The target is ribosomal protein S18 acetylase RimI.

Target sequence: MQNARMQTTNTPRTASAADAAPISRSLARAFHDDPMMRWFFPDDASREESLVRYFTTLFTRQYVRNGVCELTGSAAAFWVPAEARDKAVPDAETVRELQDILGERAGLFGEAVEAAAAQPPREPHWYLAVIGADPAAQGRGQGAALLRSGLAKADAAGMPVRLESSKAANLPFYEHFGFTVGEELRLPGGGPALWSMWREPRPGADV

Starting antibody Fv, numbered sequentially along each chain: VH: QVQLQESGPGLVAPSQSLSITCTVSGFSDDYYKENWVRQPPGKGLEWLGMINDEDNTYYNSALKSRLSISKDNSKSQVFLKMNSLHTDDTARYYCARGLISLMHYWGQGTTVTVSS VL: DIVLTQSPASLSASVGETVTITCRASGNINKHLAWYQQKQGKSPQLLVYYADVLQDGVPSRFSGSGSGTQYSLKINSLQPDDFGSYYCQHYTLGTGTFGGGTKLEIK

All structures and binding effects described here were computed, and none was measured.

The first variant, L:G94T in CDR-L3, ranked higher than the starting design. Neither glycine nor threonine touched the target consistently, so the contacts did not explain the gain. This variant became the baseline.

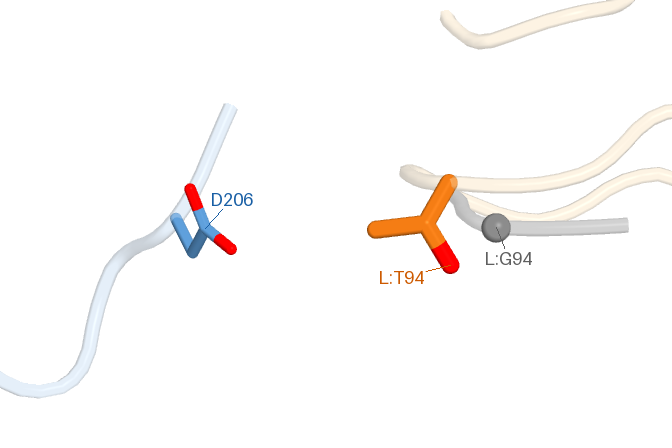
L:G94T near target Asp206, with the old side chain in gray, the new one in orange and target residues in blue. Dashes in these pictures mark polar contacts in a single prediction; some don't hold up in repeat predictions, and the text doesn't count them.

H:K33E in CDR-H1 was predicted to strengthen binding greatly. The lysine had only packed against His176, on a target helix, whereas the glutamate both packed there and formed a hydrogen bond. H:Ile100 also gained contact with target Pro172. A carboxylate can accept a hydrogen bond from an imidazole NH, and probably suited this site better than a long, cationic side chain. The substitution joined the baseline.

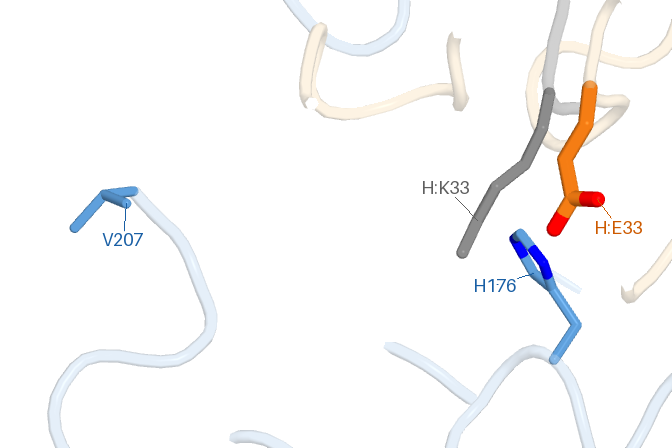
H:K33E with target His176 and Val207.

Combining H:D30L with L:H32Y gave a far poorer predicted binder, with no reliably modelled complex. In the baseline, H:Asp30 formed a salt bridge with target Arg148, while L:His32 in CDR-L1 packed against and hydrogen-bonded to target Glu175. Leucine cannot pair with an arginine's charge, and tyrosine is bulkier than histidine. Either could have been responsible, and neither was kept.

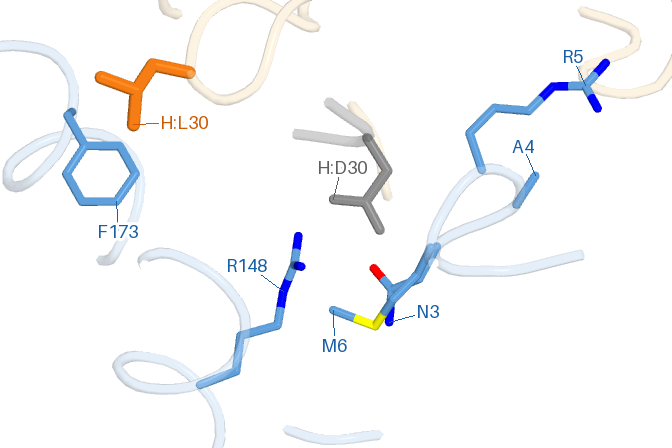
H:D30L laid onto the baseline pose, with target Asn3, Ala4, Arg5, Met6, Arg148 and Phe173.

With L:Y50D in CDR-L2, predicted binding was much weaker, and the placement of the antibody became uncertain. The tyrosine had covered target Leu171 and Val181, a hydrophobic patch between helix and strand. Aspartate probably offered too little nonpolar surface for that patch, and would have put a negative charge near target Glu175. The tyrosine stayed.

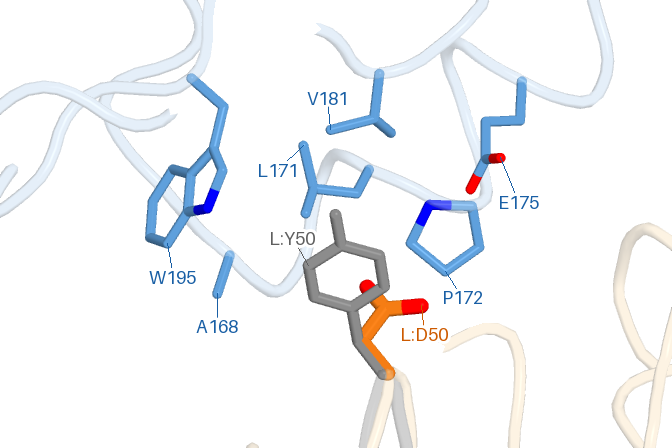
L:Y50D laid onto the baseline pose, with target Ala168, Leu171, Pro172, Glu175, Val181 and Trp195.

At the same position, L:Y50R ranked about level with the baseline. Arginine still packed on target Val181, although the Leu171 contact was lost, as was the packing of L:His32 on Glu175. An aromatic ring therefore seemed dispensable. Arginine's long aliphatic stem may have replaced part of it, and a positive charge may sit more easily near Glu175. The baseline was unchanged.

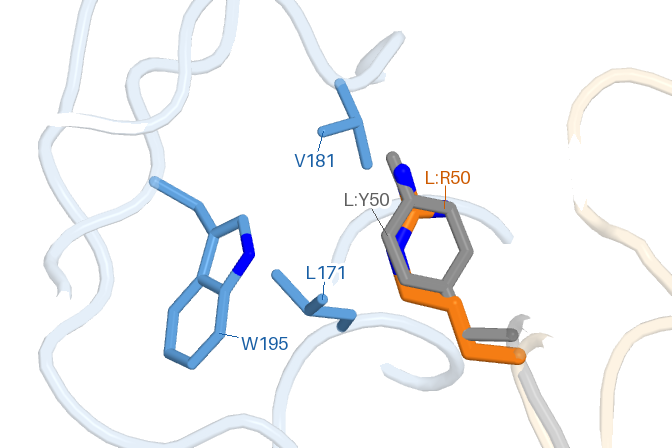
L:Y50R with target Leu171, Val181 and Trp195.

H:E33N together with L:V53L left predicted binding essentially unchanged. In CDR-L2, leucine rested on target Ala168 as valine had. The asparagine packed on His176 without a hydrogen bond, and H:Asp53 lost its own bond to that histidine, but the backbone of H:Ile100 gained one. That exchange may have compensated, and it suggested that a charge at H:33 was not essential. The pair was not carried forward.

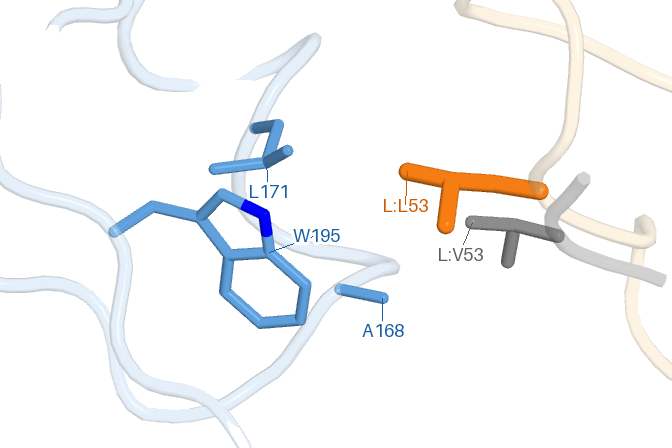
L:V53L with target Ala168, Leu171 and Trp195.

The variant carrying H:Y31Q and H:D53T ranked far lower, and no dependable pose emerged. H:Tyr31 in CDR-H1 had lain against target Ala144, Phe173 and Phe177, with a backbone hydrogen bond to His176. H:Asp53 in CDR-H2 had linked to Arg148 by a salt bridge and to His176 by a hydrogen bond. Losing both an aromatic ring and a carboxylate plausibly undid this part of the interface, though their shares could not be separated. Both substitutions were dropped.

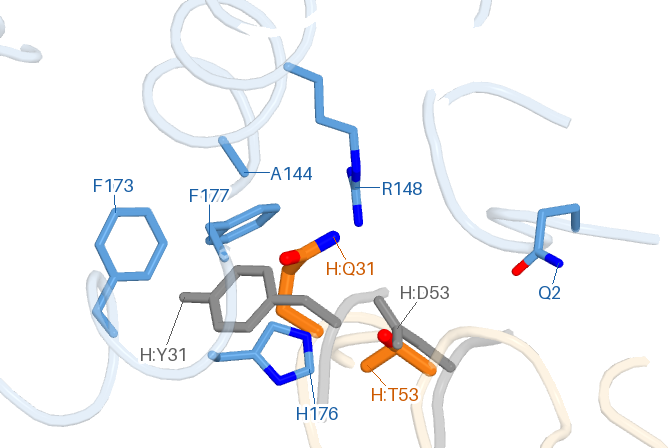
H:Y31Q and H:D53T laid onto the baseline pose, with target Gln2, Ala144, Arg148, Phe173, His176 and Phe177.

H:N56D with H:H104Y outperformed the baseline in silico. Position H:56 in CDR-H2 had no persistent target contact before or after. In CDR-H3, the new tyrosine just grazed target Pro172, with which the histidine had made no lasting contact. So faint a contact hardly explained the gain, and neither substitution could be credited alone. Both entered the baseline.

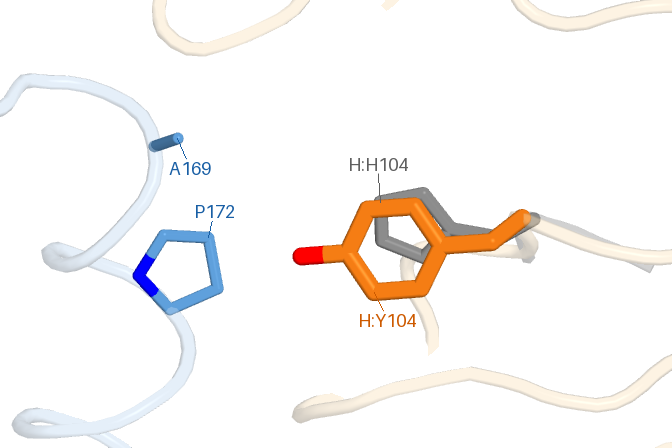
H:H104Y with target Ala169 and Pro172.

H:Y31R was predicted to weaken binding sharply. Arginine kept the backbone hydrogen bond to target His176 and the packing on Phe173, but lost Ala144 and Phe177. Nearby, H:Asp29 lost its hydrogen bond to the backbone of target Gly141. This single substitution showed that the side chain at H:31 mattered in the models, presumably because a broad ring filled the hydrophobic site better than a flexible, charged chain close to Arg148. Tyrosine was retained.

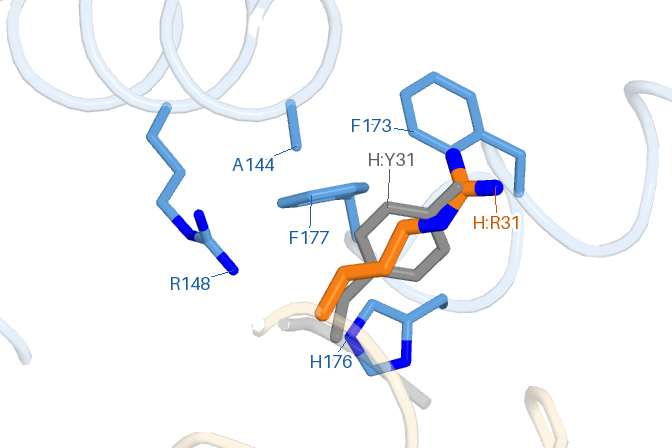
H:Y31R with target Ala144, Arg148, Phe173, His176 and Phe177.

Pairing H:S28T with H:D30N produced a comparable predicted binder. Threonine, like serine, only brushed Gly139 in a target loop. Asparagine replaced the salt bridge to Arg148 with a hydrogen bond. A neutral acceptor thus appeared sufficient at H:30, perhaps because H:Asp53 could still supply a countercharge; the leucine tried earlier could offer no such bond. The baseline stood.

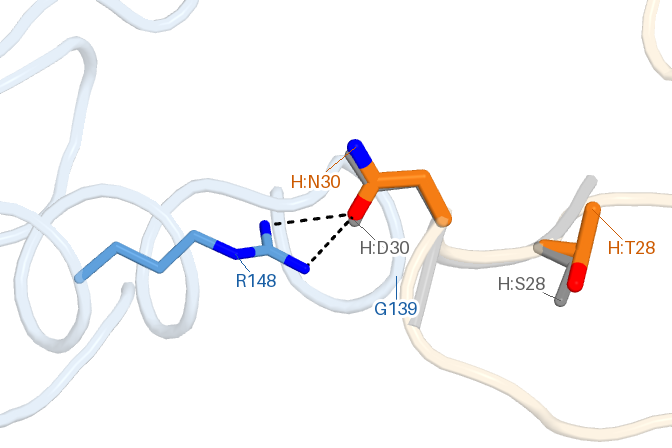
H:D30N and H:S28T with target Gly139 and Arg148.

The framework substitution L:Y49F made no appreciable difference to the ranking. Phenylalanine preserved the packing on target Ala168, Ala169 and Pro172 but, lacking the hydroxyl, lost the hydrogen bond to the Ala169 backbone. The ring seemed to do the useful work against these small helical residues. The substitution was not adopted.

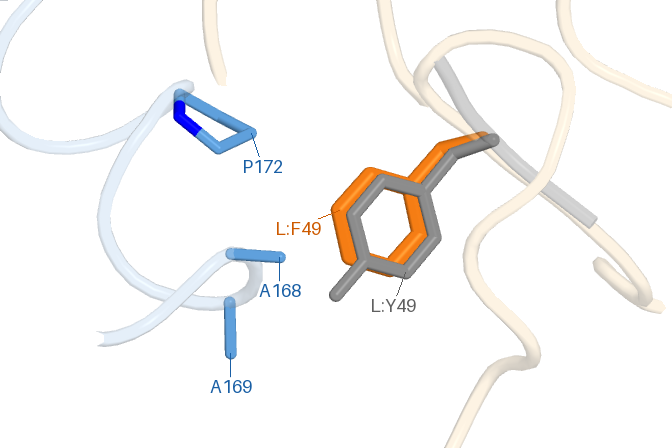
L:Y49F with target Ala168, Ala169 and Pro172.

H:E33Y underperformed the baseline in silico by a wide margin. Tyrosine packed on target His176 without hydrogen-bonding to it, and H:Leu99 lost its contact with the same residue. New packing between L:Tyr50 and target Trp195 did not make up for this. Because the variant with asparagine had tolerated losing that bond, the ring's bulk may have been the greater problem. Glutamate remained.

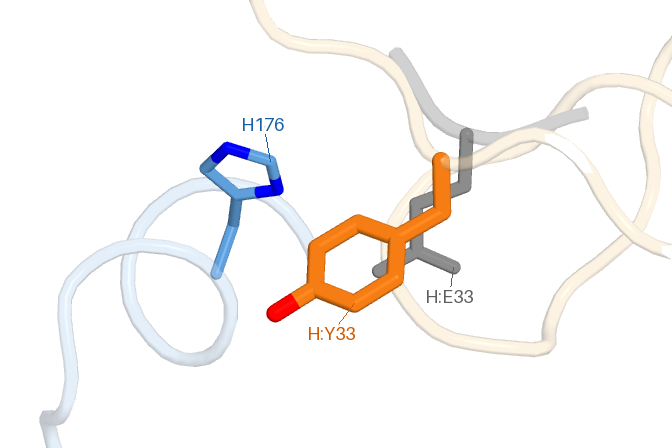
H:E33Y with target His176.

Reverting to lysine with H:E33K also made predicted binding much weaker. Lysine still touched target His176, but the hydrogen bond vanished and the pose shifted. H:Asp53 lost its bond to His176, H:Ile100 came off Pro172, and H:Asp29 came off Gly139. This mirrored the earlier gain and supported the inference that the site preferred a shorter, acidic or neutral polar residue. The reversion was discarded.

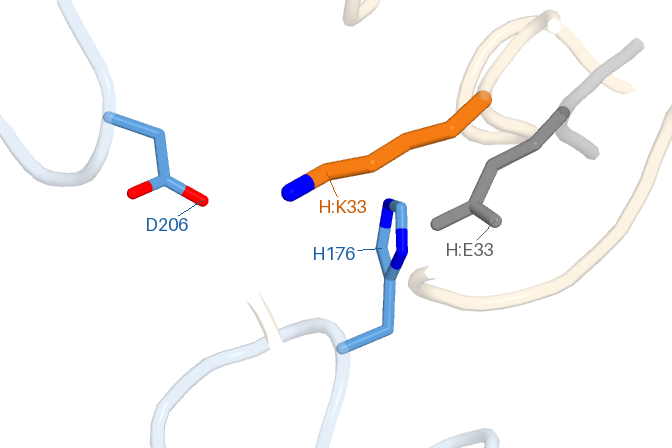
H:E33K with target His176 and Asp206.

A much poorer predicted binder resulted from H:I100S with L:Y50N. In CDR-H3, H:Ile100 had packed along target Pro172, Glu175 and His176, which serine scarcely reached. Asparagine at L:50 lost Val181 and only skimmed Leu171, and L:His32 no longer packed on Glu175. Both substitutions replaced substantial nonpolar surface with a small polar group, a likely cause that could not be assigned to either alone. Neither was kept.

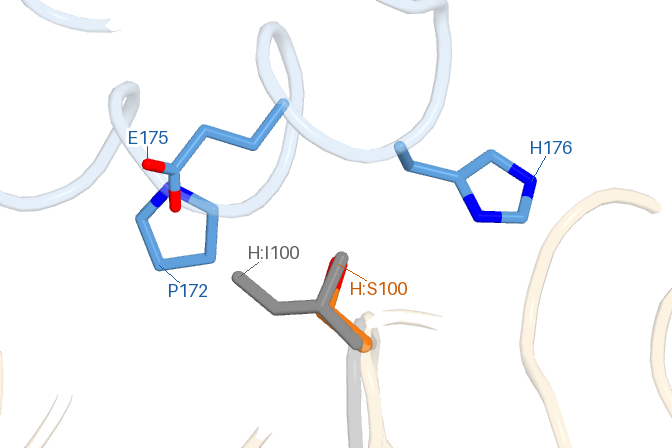
H:I100S with target Pro172, Glu175 and His176.

H:Y31I combined with H:L102A ranked far below the baseline. Isoleucine packed on target Phe173, His176 and Phe177, but lacked the Ala144 contact and the backbone hydrogen bond. In CDR-H3, alanine no longer reached Pro172 as leucine had. H:Glu33 also lost its bond to His176, and L:Tyr49 its packing on Ala168. The smaller side chains may have loosened the fit along the helix, though their separate effects were unresolved. The baseline was retained.

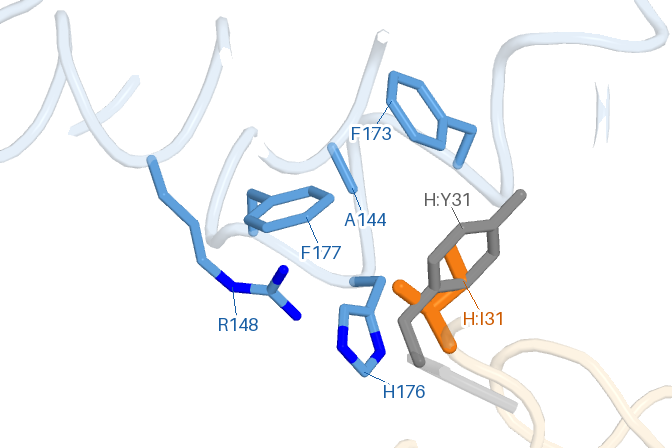
H:Y31I with target Ala144, Arg148, Phe173, His176 and Phe177.

The best design overall carried L:G94T, H:K33E, H:N56D and H:H104Y. It was a far better predicted binder than the starting antibody, and its interface was modelled with confidence.

Final sequence: VH: QVQLQESGPGLVAPSQSLSITCTVSGFSDDYYEENWVRQPPGKGLEWLGMINDEDDTYYNSALKSRLSISKDNSKSQVFLKMNSLHTDDTARYYCARGLISLMYYWGQGTTVTVSS VL: DIVLTQSPASLSASVGETVTITCRASGNINKHLAWYQQKQGKSPQLLVYYADVLQDGVPSRFSGSGSGTQYSLKINSLQPDDFGSYYCQHYTLTTGTFGGGTKLEIK

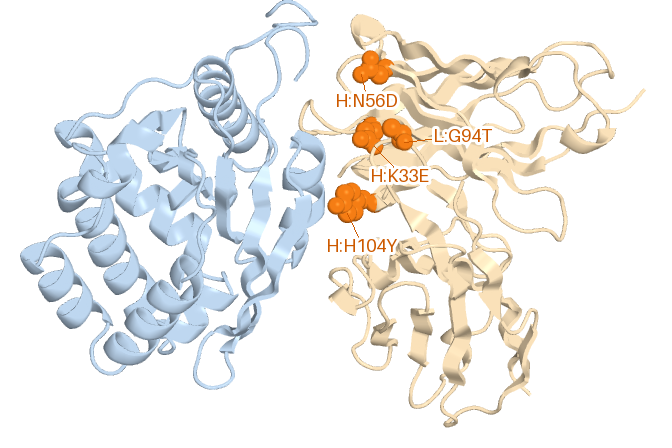
The whole final complex, with the target in pale blue, the binder in pale orange and the side chains that differ from the start as orange spheres.

Taken together, the predictions favored a binder that closely covered the target helix from Ala168 to Phe177, with polar partners around His176. The clearest preferences were for tyrosine at H:31, against Ala144, Phe173 and Phe177, and for glutamate at H:33, beside His176, where asparagine was tolerated in a paired variant. On the light chain, they favored an aromatic ring at L:49, with or without a hydroxyl, and a side chain at L:50 long enough to reach Val181, either tyrosine or arginine.

The best design also placed H:Leu99, H:Ile100 and H:Leu102 around target Pro172, H:Asp30 and H:Asp53 against Arg148, and L:His32 against Glu175. Support for these came from the modelled contacts and, except for H:Leu99, from paired substitutions. It pointed to sizeable aliphatic residues in CDR-H3 and oxygen acceptors facing Arg148, with an amide sufficient at H:30. The predictions argued against lysine or tyrosine at H:33, arginine at H:31, short polar or acidic residues at L:50, and, more tentatively, shrinking the hydrophobic side chains of CDR-H3.